# Reading mutations in a minibinder for an AtpZ/AtpI family protein

The target is an AtpZ/AtpI family protein from Balneolaceae.

Target sequence: MLHNLLPDKYAEYVGLGAEIAVSMALPIVAGYFLDEYFQLSPWLTLTGVLVGMLNFGLMIARIAKKLNQDDDK

Starting binder sequence: SPEVKEAIKFIKYIAGIQANIIFNVKKEIERKLKRRKEELKKEGSEEIKKKIEKLESMLFELLRKFNAFQIFLKGFIDFAEANN

Co-folded model of the target and the binder:
């Protein structure tokens, strides 16, 4: 019985999508609700955005590091 | 509010820096891909094929993550600007 390739493709896409969603959306949403709870608006939302951007920057740095380590050989 | 507008300006500034860095990484990956594909034409080895596959995977990962990042960031900026 040949497995439908969609489950394997979905697993790859879900992994990439979930990683991006967690790294970007979660800090922003958390900051928004914490701002409302602590009445610090918009300070914690802005912090959430900056955390998301930092996470993305770290992902780029990992790709750049792999590029330098493997391809120089 | 003026605080939100200043925050949006800063976010846009940082996003521009990140896009520039990504563009440079993309160019480097593409340069290495071109070199390895030329090597494959000359010698055709399994080792070179694996290096090409790795570079293509890295390029796909980079572009996909950048696109998702831009979509999320644009959505935030549009929402924030609409609420002023």
């Amino acid at each position: 019985m040949l497995h439908n390739l969609l489950p394997d493709k979905y697993a790859e896409y879900v992994g990439l999508g979930a990683e991006i969603a967690v790294s970007m959306a979660l800090p922003i949403v958390a900051g928004y609700f914490l701002d409302e709870y602590f009445q610090l608006s918009p300070w914690l939302t802005l912090t959430g955005v900056l955390v998301g951007m930092l996470n993305f920057g770290l992902m780029i740095a990992r790709i750049a590091k792999k590029l330098n380590q493997d391809d120089d050989k | 509010s003026p605080e939100v507008k200043e925050a949006i300006k800063f976010i846009k500034y940082i996003a521009g820096i990140q896009a520039n860095i990504i563009f440079n990484v993309k160019k480097e990956i593409e340069r290495k891909l071109k070199r390895r594909k030329e090597e494959l034409k000359k010698e055709g080895s399994e080792e070179i094929k694996k290096k090409i596959e790795k570079l293509e995977s890295m390029l796909f990962e980079l572009l996909r993550k950048f696109n998702a990042f831009q979509i999320f960031l644009k959505g935030f900026i549009d929402f924030a600007e609409a609420n002023n």

Every structure and every change in binding described here is a computer prediction, not a laboratory measurement.

## 1. Met58Phe and Leu62Arg

The starting binder is our first reference, the design to beat. Its Met58 rests against target Ile63, Lys66 and Leu67, and its Leu62 also meets Ile63. What happens when they become phenylalanine and arginine?

Prediction: The pair is expected to destabilize the complex severely, leaving no reliable pose to inspect. A charge beside nonpolar Ile63 or crowding by the ring could be responsible, but we cannot separate the two.

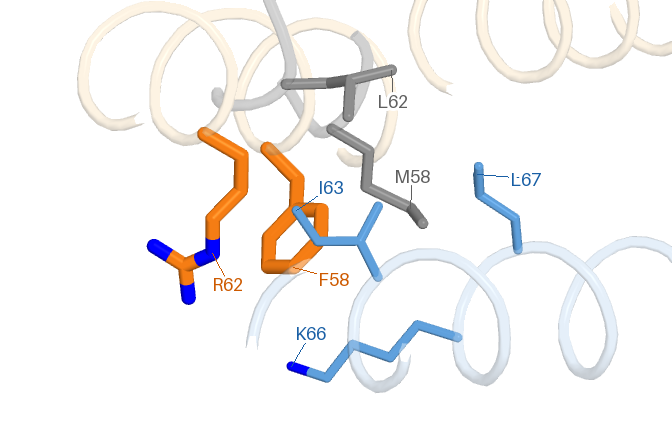
Met58Phe and Leu62Arg beside target Ile63, Lys66 and Leu67, with old side chains in gray, new ones in orange and target residues in blue. These views use one predicted model apiece and draw its polar contacts as dashes; a bond that most other predictions lack is treated as absent in the text.

## 2. Gln18Met and Phe72Met

Binder Gln18 hydrogen-bonds to the backbone of target Met53, while binder Phe72 covers target Ile20, Ala21 and Met24. How does methionine fare in both places?

Prediction: Computed stability hardly moves, so the reference stays. Met18 gives up the hydrogen bond but touches target Met53 and Phe56, and Met72 adds target Ala25. Binder Phe66 loses Phe56, so gains and losses may cancel.

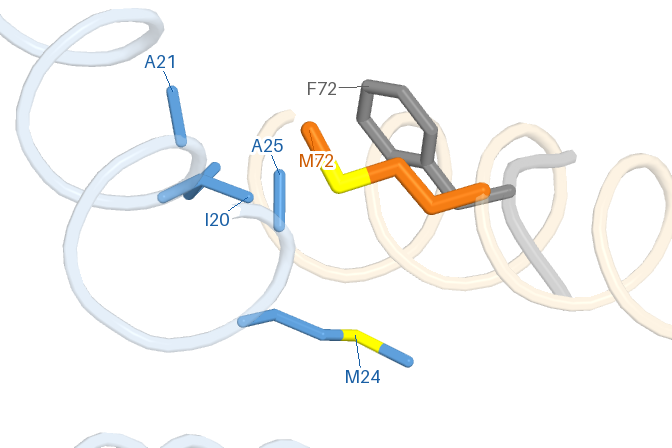
Phe72Met with target Ile20, Ala21, Met24 and Ala25.

## 3. Leu62Val

Binder Leu62, on the second helix, leans on target Ile63. Does shortening it to valine matter?

Prediction: The complex is modelled as about equally stable, and leucine stays. Val62 still reaches Ile63, so a smaller aliphatic group seems sufficient. Notice that binder Lys65 loses its salt bridge to target Glu19 here, while picking up target Ile60 and Ile63.

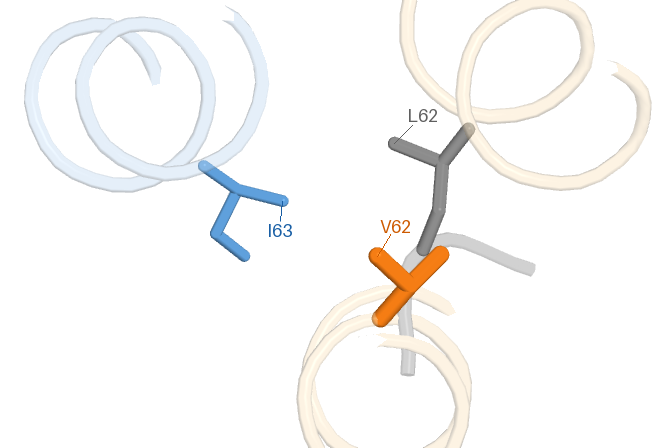
Leu62Val next to target Ile63.

## 4. Ile11Lys

On the first helix, binder Ile11 lies against target Val49 and Met53. What does lysine do there?

Prediction: It is predicted to destabilize the complex, and the binder can no longer be placed with confidence. Presumably this nonpolar patch offers nothing to compensate a charged group for losing its surrounding water.

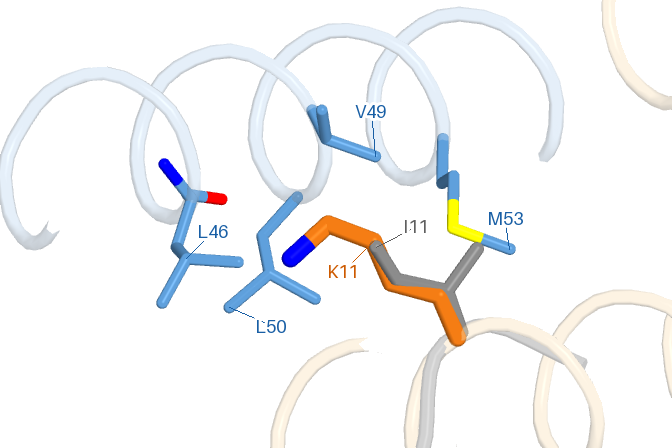
Ile11Lys, overlaid on the reference pose, with target Leu46, Val49, Leu50 and Met53.

## 5. Arg64Phe

Binder Arg64 touches target Leu16. What follows from exchanging its charged side chain for an aromatic one?

Prediction: The exchange is predicted to stabilize the complex, and this candidate becomes the reference. Phe64 keeps Leu16, binder Phe60 gains target Tyr13, and binder Glu61 forms a salt bridge with target Lys66. A nonpolar ring is probably a better neighbour for leucine than arginine is.

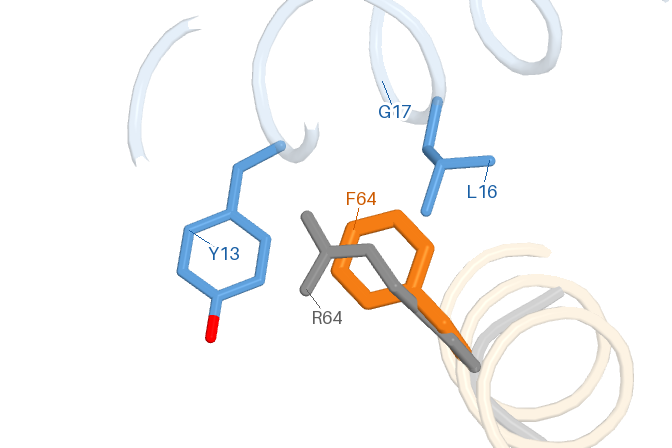
Arg64Phe with target Tyr13, Leu16 and Gly17.

## 6. Phe72Ile

Binder Phe72 now contacts target Ile20 and Met24. How does the smaller, branched isoleucine compare?

Prediction: Isoleucine stabilizes the modelled complex and joins the reference. It touches only Met24, and the bridge from binder Glu61 to target Lys66 disappears, so the contacts do not explain the gain.

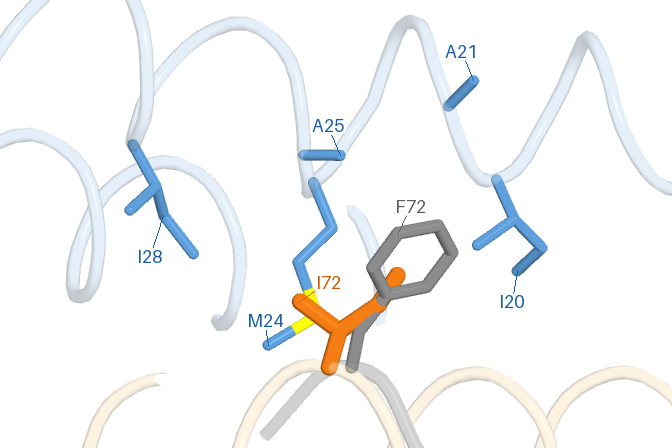
Phe72Ile with target Ile20, Ala21, Met24, Ala25 and Ile28.

## 7. Lys65Tyr

Binder Lys65 forms a salt bridge with target Glu19 and touches Ile20 and Met59, but it also sits near the target's positive Arg62. What if it becomes tyrosine?

Prediction: This mutation is expected to destabilize the complex. Tyr65 meets target Leu16, Ile20, Met59 and Ile63 and hydrogen-bonds to Glu19. The wider contact may not make up for the lost charge, although candidate 3 suggests that the bridge itself is not essential.

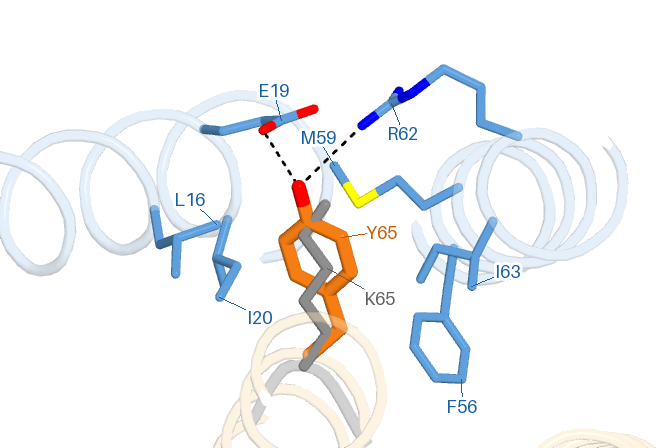
Lys65Tyr among target Leu16, Glu19, Ile20, Phe56, Met59, Arg62 and Ile63.

## 8. Phe69Tyr

Binder Phe69 sits among target Met24, Met53 and Phe56. Does adding a hydroxyl change anything?

Prediction: No appreciable change in stability is computed, and the reference stands. Tyr69 has the same partners, which suggests that the shared ring does the work.

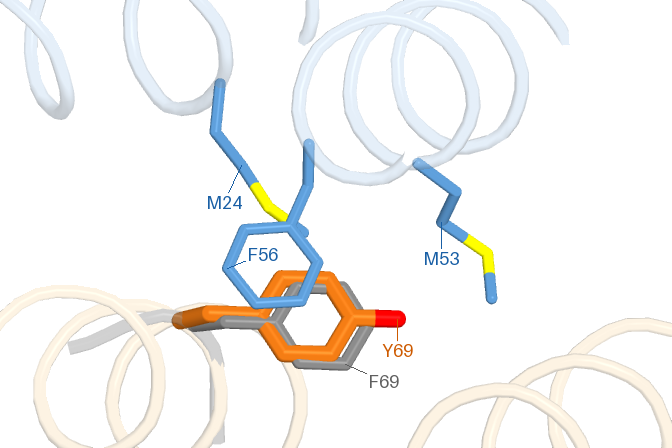
Phe69Tyr with target Met24, Met53 and Phe56.

## 9. Ile11Val and Phe76Leu

Binder Ile11 touches target Val49 and Met53, and binder Phe76 touches target Thr45, Leu46 and Val49. What comes of trimming both?

Prediction: Together they are predicted to destabilize the complex. Val11 keeps its partners, while Leu76 holds Val49 and trades Thr45 and Leu46 for target Ile28. Looser packing around Val49 is plausible, but neither mutation can be blamed alone.

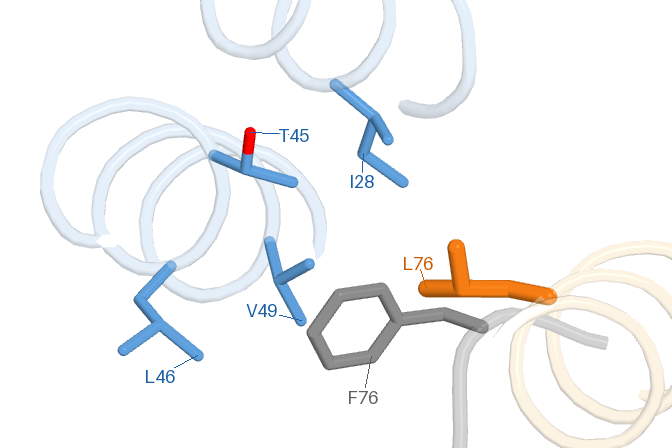
Phe76Leu with target Ile28, Thr45, Leu46 and Val49.

## 10. Lys65Leu and Phe66Glu

Binder Lys65 pairs with target Glu19, and its neighbour Phe66 rests on target Phe56. What happens if the first turns nonpolar and the second acidic?

Prediction: The modelled complex is destabilized. Leu65 meets target Ile20, Phe56, Met59 and Ile63, but Glu66 only grazes Phe56, and binder Phe69 loses target Met53. Removing the positive charge and placing a carboxylate beside a ring could each contribute.

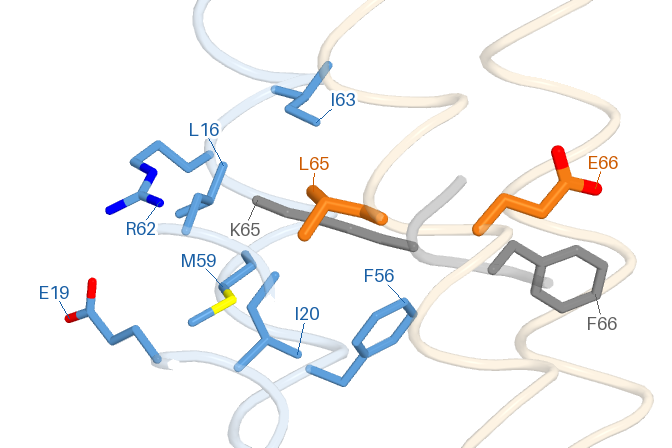
Lys65Leu and Phe66Glu with target Leu16, Glu19, Ile20, Phe56, Met59, Arg62 and Ile63.

## 11. Leu62Phe

Return to binder Leu62 and its partner, target Ile63. How does a larger nonpolar side chain fare?

Prediction: Phenylalanine is expected to destabilize the complex. It still touches Ile63, but binder Glu61 no longer does. Since valine is tolerated, the site appears to suit a compact aliphatic group.

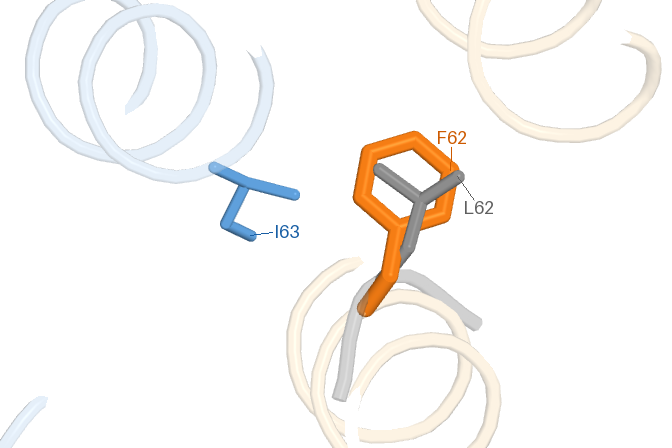
Leu62Phe next to target Ile63.

## 12. Glu61Pro

Binder Glu61 contacts target Leu16 and Ile63, close to the like charge of target Glu19. What would you expect from proline?

Prediction: Proline is predicted to destabilize the complex. It retains only Leu16, and binder Ala7 loses target Leu46. Lacking a backbone amide hydrogen, proline probably disturbs the second helix enough to outweigh any relief from repulsion.

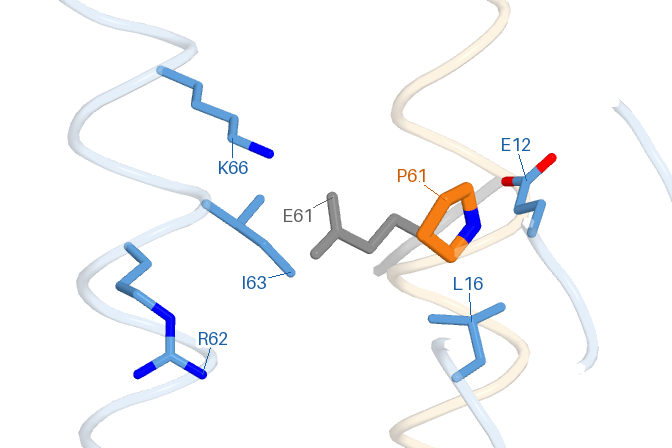
Glu61Pro with target Glu12, Leu16, Arg62, Ile63 and Lys66.

## 13. Ile71Lys

Binder Ile71 has no consistent partner on the target. What effect does lysine have here?

Prediction: Modelled stability is essentially unchanged, and the mutation is not kept. Lys71 also stays clear of the target, which likely explains why lysine is tolerated here but not at position 11.

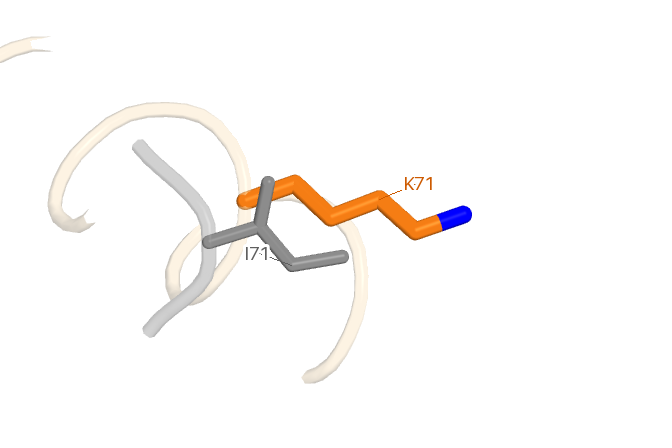
Ile71Lys, with no target residue near enough to draw.

## 14. Phe69Tyr and Ala80Ile

Binder Phe69 contacts target Met24, Met53 and Phe56, whereas binder Ala80 makes no lasting contact. What do tyrosine and isoleucine do together?

Prediction: They are predicted to stabilize the complex, and both enter the reference. Tyr69 keeps the same partners, while Ile80 reaches target Pro42, Thr45 and Leu46. Contacts on the first helix also shift, with binder Val4 and Ala7 gaining target Trp43. Because Phe69Tyr alone is neutral, the longer reach of Ile80 is the likelier cause.

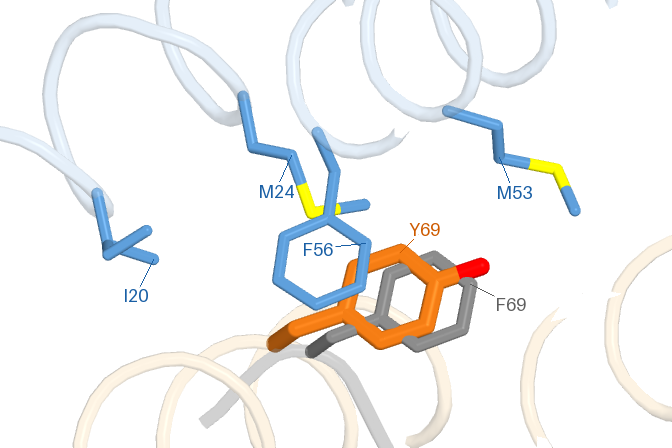
Phe69Tyr with target Ile20, Met24, Met53 and Phe56.

## 15. Ile22Val and Phe76Ala

Binder Ile22 meets target Phe56 and Ile60, and binder Phe76 now lies against target Ala25 and Ile28. What if both shrink?

Prediction: The smaller pair stabilizes the computed complex, giving a new reference. Val22 keeps both partners, and Ala76 keeps only Ile28. No added contact accounts for this. With Ile80 present, a ring at 76 may be surplus bulk, but neither mutation is tested alone.

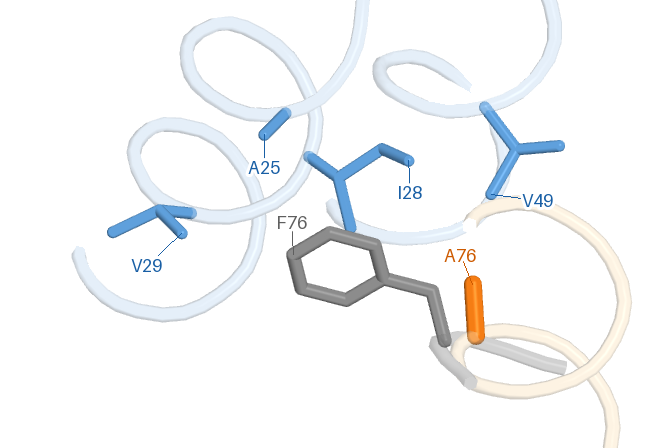
Phe76Ala with target Ala25, Ile28, Val29 and Val49.

## 16. Glu28Gly and Arg36Asn

Binder Glu28 touches target Leu67, while binder Arg36 just brushes target Asp70 and Lys73. How do glycine and asparagine compare?

Prediction: Expected stability stays level, and neither is adopted. Gly28 scarcely reaches Leu67, and Asn36 has no regular partner, so the original contacts probably contribute little.

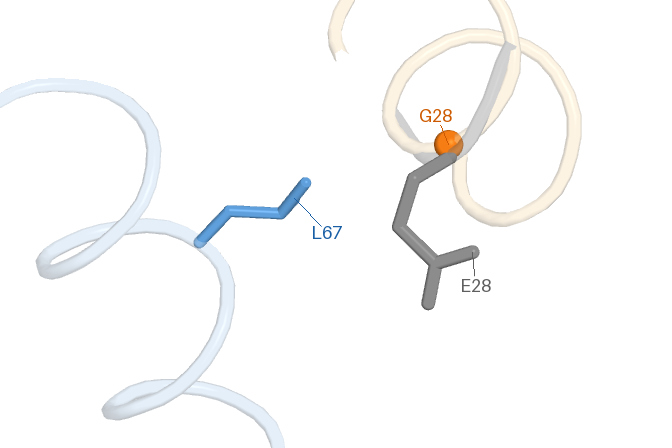
Glu28Gly next to target Leu67.

## 17. Arg36Glu

Binder Arg36 skims target Asp70 and Lys73. Does reversing its charge matter?

Prediction: The reversal is computed to be about neutral, so arginine stays. Glu36 forms no persistent contact, which suggests that the target's charged tail asks little of this position.

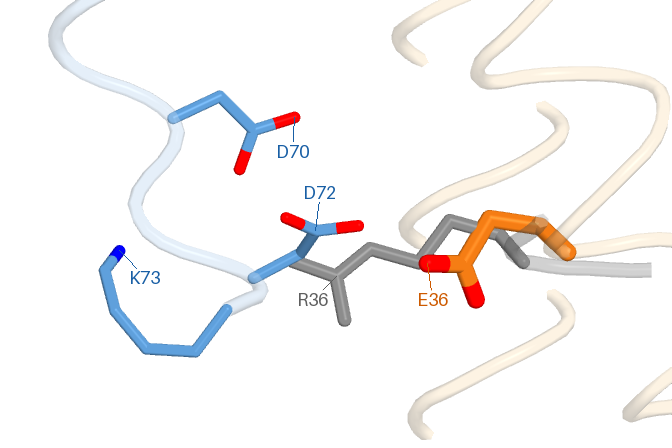
Arg36Glu with target Asp70, Asp72 and Lys73.

## 18. Arg36Tyr

What about an aromatic ring in place of binder Arg36 and its glancing contacts with target Asp70 and Lys73?

Prediction: Tyrosine is predicted neither to stabilize nor to destabilize the complex appreciably, and the reference holds. It only grazes target Asp70 and Asp72, consistent with a peripheral position.

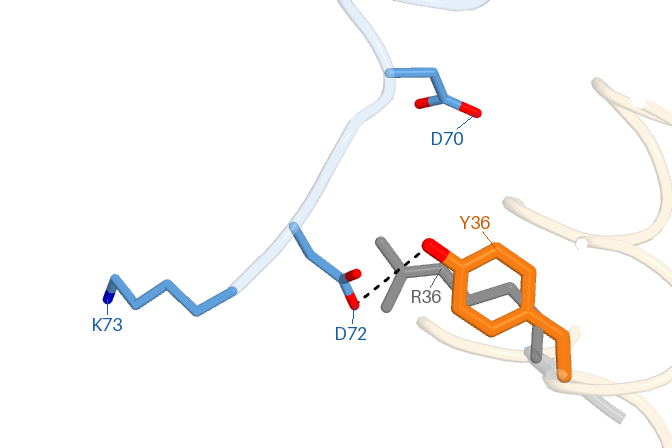
Arg36Tyr with target Asp70, Asp72 and Lys73.

## What does this target want from a binder?

The best design overall is candidate 15, which carries Ile22Val, Arg64Phe, Phe69Tyr, Phe72Ile, Phe76Ala and Ala80Ile. Its complex is predicted to be far more stable than that of the starting binder.

Final sequence: SPEVKEAIKFIKYIAGIQANIVFNVKKEIERKLKRRKEELKKEGSEEIKKKIEKLESMLFELLFKFNAYQIILKGAIDFIEANN

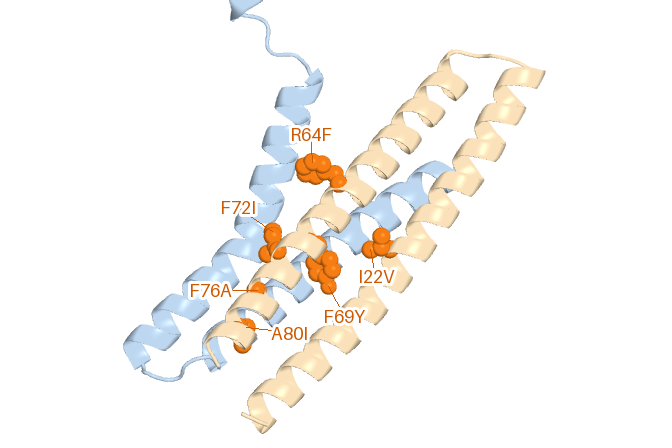
The whole final complex, with the target in pale blue, the binder in pale orange and side chains that differ from the start as orange spheres.

The predictions favor a long, mostly nonpolar face built from both binder helices. On the first, Ile11 covers target Val49, Leu50 and Met53, and Val22 meets target Phe56 and Ile60. On the second, aromatic rings suit position 64 against target Leu16, and positions 66 and 69 around target Phe56, with either phenylalanine or tyrosine serving at 69.

Elsewhere they favor aliphatic groups of moderate size: leucine or valine at 62 against target Ile63, isoleucine at 72 against target Met24, and isoleucine at 80 reaching target Pro42, Thr45 and Leu46. Alanine suffices at 76 in the company of Val22 and Ile80. Lysine is preferred at 65, near target Glu19, while positions 36 and 71 tolerate the replacements tried.

The predictions argue against lysine at 11, proline at 61 and bulky side chains at 62. Less certainly, since the evidence comes from paired mutations, they also discourage charges at 62 and 66, where the binder faces nonpolar target side chains.